Researcher: The site centres on a proline at the start of a helix. The target is a YgiT-type zinc finger domain-containing protein from Viridibacillus, and the binder is a nanobody.

Target sequence: MICGKCDCEKKPALVVQNFKLNGGELHIQNIPSSLCDCDVWIAPSIRMELQRYATENSHLQGIHNISFEEI

Starting nanobody: QVQLVESGGGMVQPGGSLRLSCAASGFTIEDYDMSWVRRAPGKGPEWVSTIHAKGGRKDYADSVKGRFTISRDNAKNTLYLQMNSLKPEDTALYYCAKDFEEQDLRVQYWGQGTQVTVSS

Computed backbone of the complex, before any changes:
Amino acid sequence: MICGKCDCEKKPALVVQNFKLNGGELHIQNIPSSLCDCDVWIAPSIRMELQRYATENSHLQGIHNISFEEI
Amino acid sequence: QVQLVESGGGMVQPGGSLRLSCAASGFTIEDYDMSWVRRAPGKGPEWVSTIHAKGGRKDYADSVKGRFTISRDNAKNTLYLQMNSLKPEDTALYYCAKDFEEQDLRVQYWGQGTQVTVSS
Repeated sequence: MICGKCDCEKKPALVVQNFKLNGGELHIQNIPSSLCDCDVWIAPSIRMELQRYATENSHLQGIHNISFEEI
Repeated sequence: QVQLVESGGGMVQPGGSLRLSCAASGFTIEDYDMSWVRRAPGKGPEWVSTIHAKGGRKDYADSVKGRFTISRDNAKNTLYLQMNSLKPEDTALYYCAKDFEEQDLRVQYWGQGTQVTVSS
């Protein structure tokens, strides 16, 4: 996949996204992505799953770590 | 406020064609990567295609390459998906999605979807 900003080839990578909840935080690890020197791309389908999980778990307190494969 | 409204879905026989539309408001569609995502019954979301902001480069999932074409009309602020040679496995709820760099749980960056059903 070619980056829309810099025209460089993006390479597969695993990234982390952190979400603030209602009194807690959710840290989702091992998220499939494509990245280059100037940008990271997480497919919209993956972003939909991330937001779904964070919304469903918005009540959690404290810091929770989970791998993308477990959501 | 960002709003996306998909339309153009329907029932079609295998081999048929449909064109989906996504009317955008609250932002300028030309400035963002825009995507189509689909969700088949009982399955998770599947990325279909992206049209990039700069240069207008287009990317497709392997399952739709050669059959689907993403495009946009900047004057109408509307995203399109031309679907040809439709197969039963293309049956799904199709969403258009705006790309974004920040996660804001209060903002939904995709519409309600439009149903595409491909059956004999």

How do they meet?

Modeller: Every structure and outcome here is a computed prediction, not a measurement. Numbering is sequential along each chain, without an antibody scheme. That proline, target P44, lies against binder S35, V37 and W47. The nanobody's framework also covers target S45, M48 and E49, CDR2 meets target M1 and I2, and CDR3 reaches target Q17, F19, R47, Q51 and A54. Each variant is compared with the reference, the best design so far.

Researcher: What is the predicted net effect on binding of T50A with A97K?

Modeller: A predicted loss. Binder T50 in CDR2 and A97 in CDR3 only graze target W41 and P44, respectively. The variant cannot be placed reliably, so its contacts are unknown. A long, charged lysine may fit poorly beside the proline, but either replacement could be responsible.

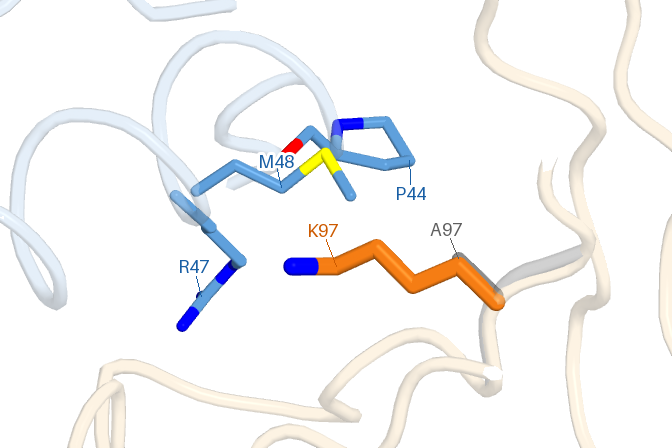
A97K laid onto the earlier pose near target P44, R47 and M48, with the old side chain gray, the new one orange and target residues blue. Only one of the repeated predictions is pictured each time, with dashes for its possible hydrogen bonds; the text goes by what most predictions agree on, which may be fewer bonds.

Researcher: Does the L105Y variant lose predicted affinity?

Modeller: No, predicted affinity is about the same, and the reference stays. In CDR3, leucine rests against target F19, Q51 and A54. Tyrosine instead meets target Q17, I42 and R47 and hydrogen-bonds to the V40 backbone, apparently an even trade.

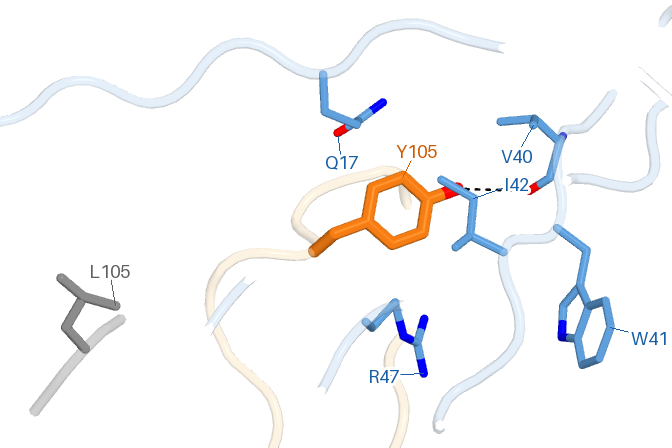
L105Y near target Q17, V40, I42 and R47, with the old binder laid onto the new pose.

Researcher: Would S35T with Q103Y bind any differently?

Modeller: Yes, more weakly, by prediction. In the reference, CDR1's S35 sits against target P44, and CDR3's Q103 hydrogen-bonds to target Q17. Both replacements add bulk, which might disturb these contacts, but no dependable pose emerges to show it.

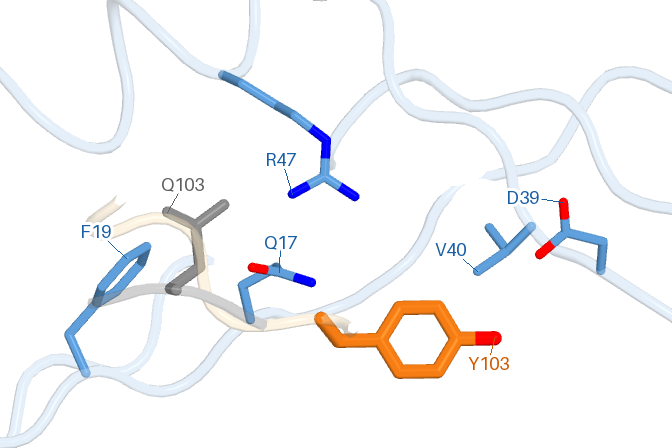
Q103Y laid onto the earlier pose near target Q17, F19 and R47.

Researcher: What does Q108I do to binding overall?

Modeller: It brings a predicted gain and becomes the reference. Glutamine at this CDR3 position has no lasting contact, whereas isoleucine nestles against target P44, R47, M48 and Q51, and its backbone hydrogen-bonds to Q51. A branched hydrophobic side chain seems to suit this helix face. Binder W47 also picks up target A43, although two other framework contacts lapse.

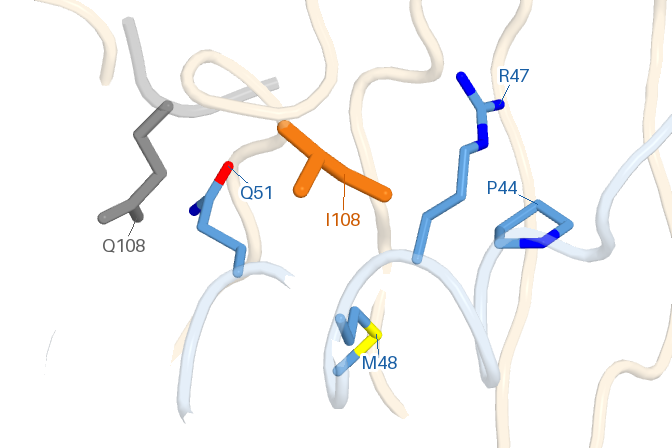
Q108I beside target P44, R47, M48 and Q51.

Researcher: Does D99T with E102K cost affinity?

Modeller: Yes, a great deal of predicted affinity. Within CDR3, D99 forms a salt bridge with target R47, while E102 has no regular partner. The variant has no trustworthy pose. Removing two acids and adding a lysine may make the loop less welcome near that arginine.

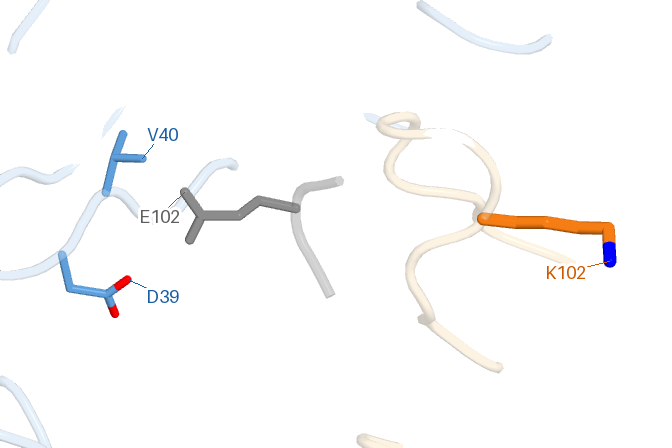
E102K laid onto the earlier pose near target D39 and V40.

Researcher: Would S35R with D99R change how tightly the nanobody binds?

Modeller: Yes, it is expected to bind far more weakly. Arginines replace both the small serine against target P44 and the acid paired with target R47. Crowding and charge repulsion are plausible, though the variant's placement is too uncertain to tell.

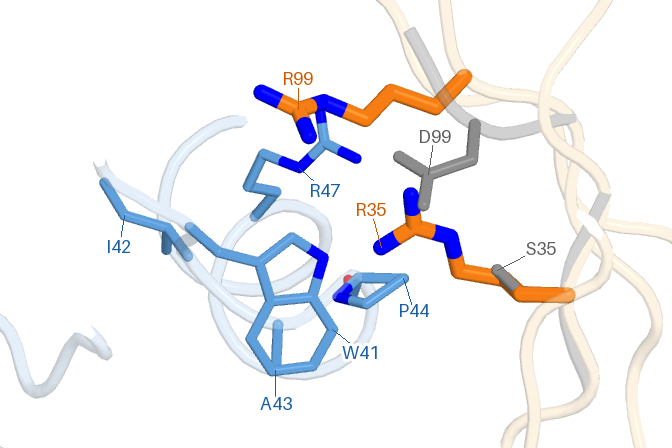
S35R and D99R laid onto the earlier pose near target W41, P44 and R47.

Researcher: What is the net result of F100P with R106L?

Modeller: A gain in predicted binding, and both CDR3 replacements carry forward. Binder F100 has no stable contact in the reference, while proline leans on target R47. Binder R106 only brushes target Q51, while leucine covers target F19, L50 and A54 and bonds to Q51 through its backbone. That hydrophobic patch plausibly prefers leucine, and proline may stiffen the loop, but their contributions cannot be separated. Target R47 also loses its salt bridge with binder D99 and gains a hydrogen bond to binder L105's backbone.

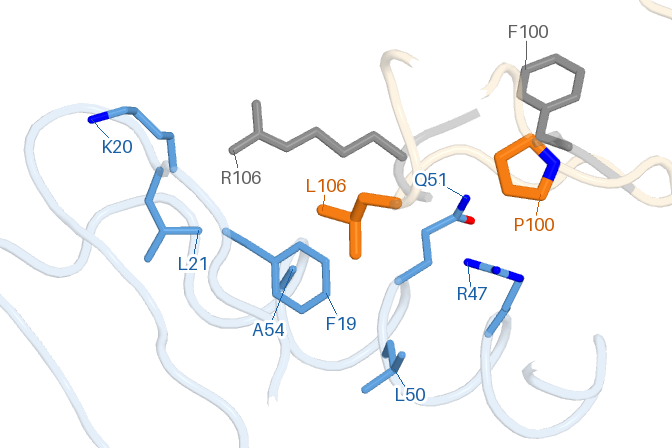
F100P and R106L with target F19, R47, L50, Q51 and A54.

Researcher: Is affinity lost with D99H and L106K?

Modeller: Yes, the predicted loss is large. Binder D99 now only skims target P44 and R47, and histidine makes fuller contact, with target W41 and P44. Lysine, however, gives up leucine's hydrophobic patch and backbone bond, scarcely reaching target R47 and Q51. Its charge probably suits that patch poorly, though histidine may share the blame.

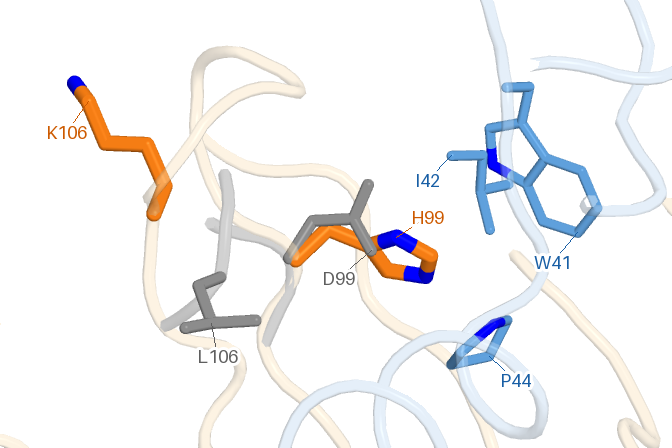
D99H and L106K with target W41, I42 and P44, the old binder laid onto the new pose.

Researcher: Would L105I with I108L bind differently from the reference?

Modeller: Yes, far more weakly in the prediction. Binder position 105 loses its backbone bond to target R47. Leucine at 108 keeps its backbone bond but lies against only target R47 and M48, and binder L106 loses target L50 and its bond to Q51. Both replacements merely exchange isomers, so branching appears to matter.

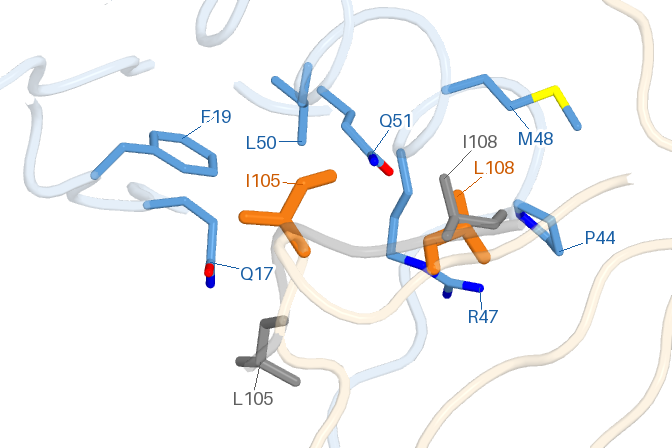
L105I and I108L with target P44, R47, M48, L50 and Q51.

Researcher: On balance, how does E102R affect binding?

Modeller: Predicted binding falls sharply. The glutamate has no consistent contact, while arginine brings a positive charge near target K5. Binder D99 regains its salt bridge, but binder P100 leaves target R47, and binder L106 loses target L50 and its backbone bond. Repulsion may be unsettling the loop.

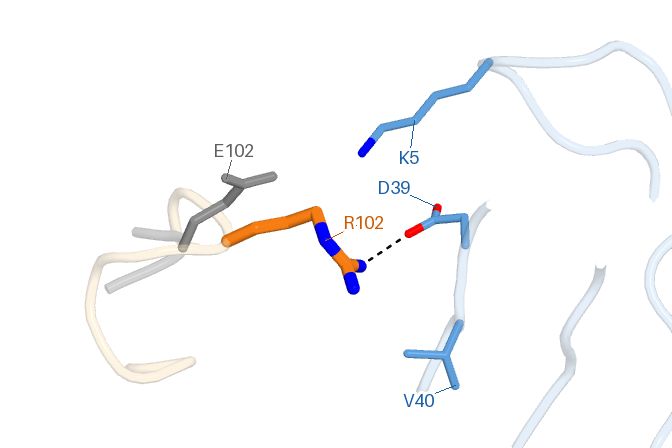
E102R near target K5, D39 and V40.

Researcher: Does A97I with I108A give up affinity?

Modeller: Yes, computed affinity drops steeply. Isoleucine at binder 97 firms up a faint contact with target P44. Alanine at 108 retains the backbone bond to target Q51 but none of the packing, presumably being too short. Binder L105 also loses its bond to target R47.

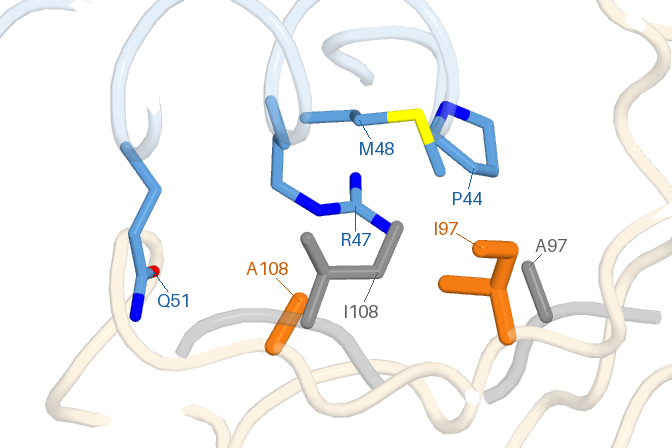
A97I and I108A beside target P44, R47, M48 and Q51.

Researcher: Would D99V alone make any difference to binding?

Modeller: Yes, it is predicted to weaken it. Valine presses on target P44 and R47, which aspartate hardly reaches, and binder P100, E102 and Q103 gain hydrogen bonds. Yet binder L105 and L106 lose their backbone bonds, and L106 leaves target A54. The new contacts seem worth less than those displaced.

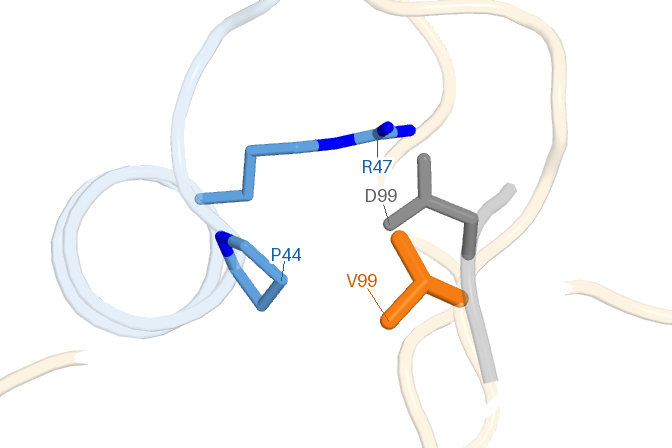
D99V beside target P44 and R47.

Researcher: What is the net effect of D99H with E102F?

Modeller: A large loss in modelled binding. Histidine again settles against target W41 and P44, while phenylalanine, like the glutamate, finds no steady partner. Binder Q103 gains bonds to target R47, but binder W47 and L106 lose their backbone bonds to target S45 and Q51, respectively. Extra packing at 99 may again come at the expense of other contacts.

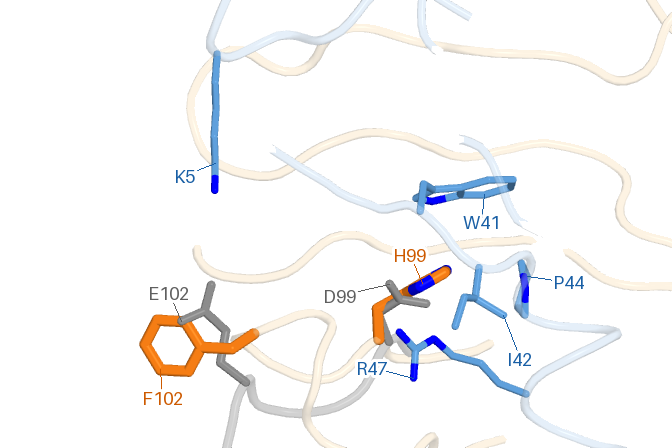
D99H and E102F with target K5, W41, P44 and R47.

Researcher: Does affinity fall with L106S and I108N?

Modeller: Yes, predicted affinity falls a long way. Serine leaves the patch around target F19, and asparagine keeps only a glancing contact with target Q51. The pose shifts, and binder W47 and D59 lose contacts too. These polar side chains seem poor substitutes on largely nonpolar surfaces.

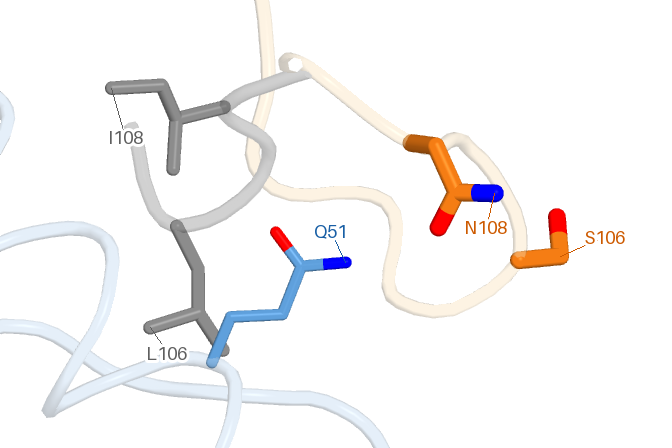
L106S and I108N near target Q51, with the old binder laid onto the new pose.

Researcher: Would I108F bind any differently?

Modeller: Yes, much more weakly, as modelled. Phenylalanine keeps target P44, R47 and M48 and the backbone bond, but no longer packs against Q51. Binder L105 loses its bond to target R47, and binder L106 loses target L50. The ring may be too bulky for its neighbours to stay seated.

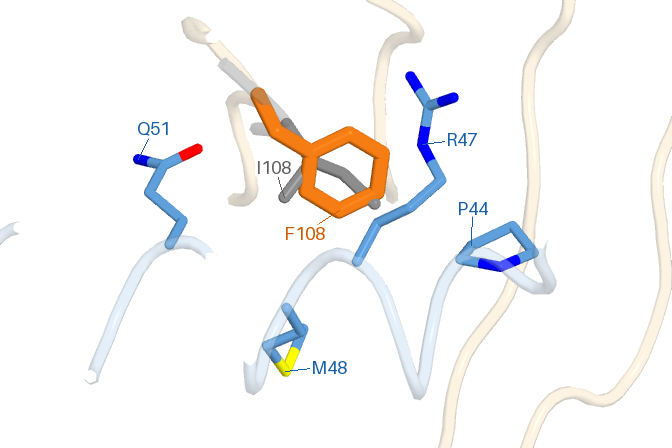
I108F beside target P44, R47, M48 and Q51.

Researcher: Where does K54D with V107T leave binding overall?

Modeller: Stronger, by prediction, and this variant becomes the reference. In CDR2, K54 has no persistent contact and aspartate just grazes target G4. In CDR3, threonine brushes target Q51 as valine does. These contacts do not explain the gain, and neither replacement can be credited alone.

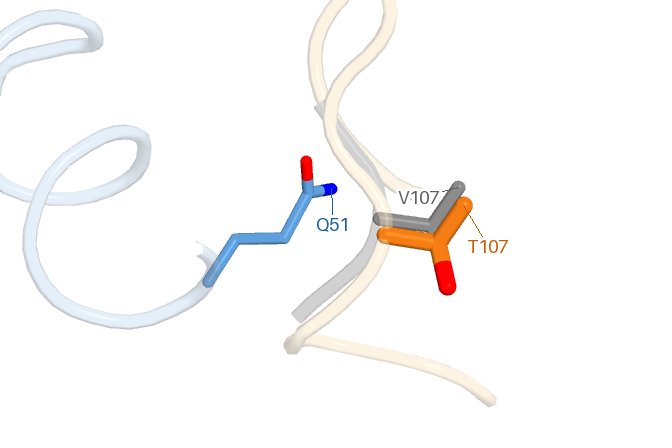
V107T beside target Q51.

Researcher: Does the H52Y variant lose affinity?

Modeller: Yes, a large loss is predicted. Either side chain at this CDR2 position only skims target W41. However, binder R57 loses its bond to the target I2 backbone, binder D59 leaves target M1, and binder L106 leaves target L50. The larger ring may act indirectly by displacing CDR2.

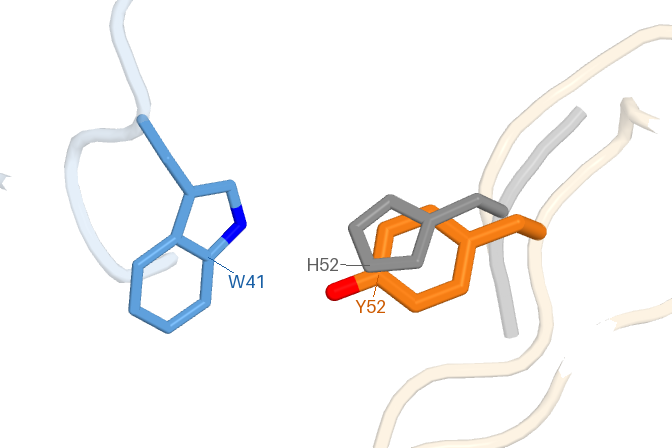
H52Y beside target W41.

Researcher: Would I108F alter binding now that the reference carries K54D and V107T?

Modeller: Yes, predicted binding is weaker. Phenylalanine again lacks isoleucine's packing against target Q51. Binder L105 trades its bond to target R47 for contact with target F19, while binder L106 loses both F19 and L50. Added framework contacts with target M1 and M48 apparently do not compensate.

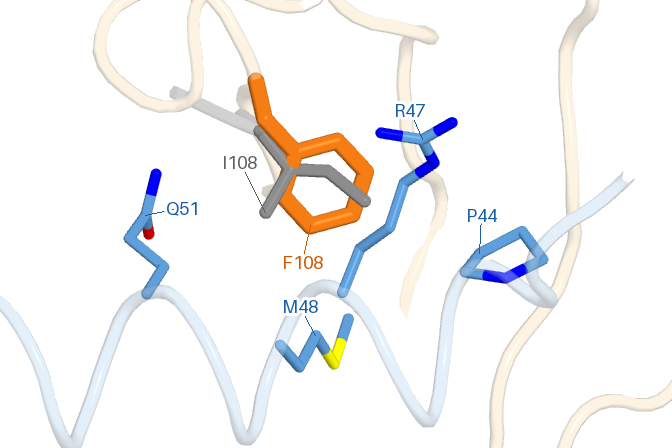
I108F with target P44, R47, M48 and Q51.

Researcher: What is the overall effect of T50N with L106D?

Modeller: A heavy loss in predicted binding. Asparagine at binder 50 keeps threonine's faint contact with target W41, though not with P44. Aspartate at 106 abandons target F19, L50 and A54 and the backbone bond to Q51. A short, charged side chain probably suits that patch poorly, although T50N may contribute.

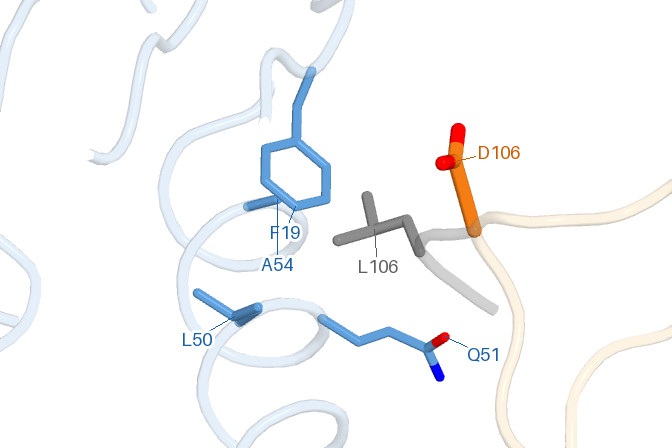
L106D near target F19, L50, Q51 and A54.

Researcher: Which design comes out best overall?

Modeller: The one carrying K54D, F100P, R106L, V107T and Q108I. It is predicted to bind far better than the start, and its interface is modelled with confidence.

Final nanobody: QVQLVESGGGMVQPGGSLRLSCAASGFTIEDYDMSWVRRAPGKGPEWVSTIHADGGRKDYADSVKGRFTISRDNAKNTLYLQMNSLKPEDTALYYCAKDPEEQDLLTIYWGQGTQVTVSS

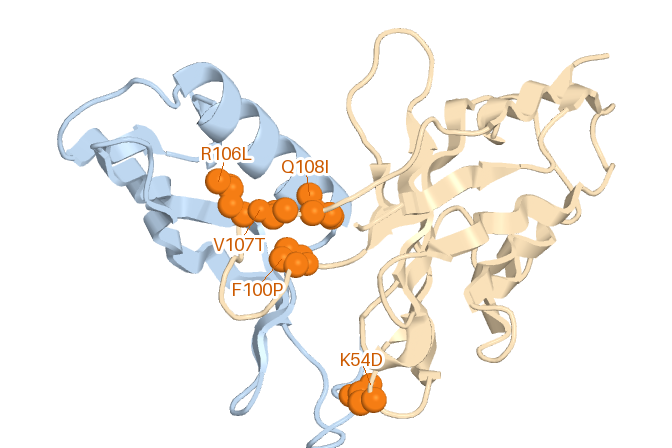
The whole final complex, with the target pale blue, the binder pale orange and side chains that differ from the start as orange spheres.

Researcher: So what does this target want from a binder?

Modeller: The predictions favor two aliphatic CDR3 side chains along its helix: isoleucine at 108 against target P44, R47, M48 and Q51, and leucine at 106 against target F19, L50 and A54. The case for 108 is more direct, since 106 only changes alongside other positions. Both backbones hydrogen-bond to target Q51, while binder P100 and the L105 backbone engage target R47. Around them, the binder's small S35, nonpolar V37 and aromatic W47 enclose target P44, binder W110 covers target M48 and Q51, and binder R57 and D59 hold the target's N-terminus.

The predictions disfavor variants with polar or charged residues at binder 106, other shapes at 108, arginine at 102 or tyrosine at 52. They also favor keeping binder D99, even without its salt bridge, and avoiding new contacts that come at the cost of L106's packing or the loop's backbone bonds.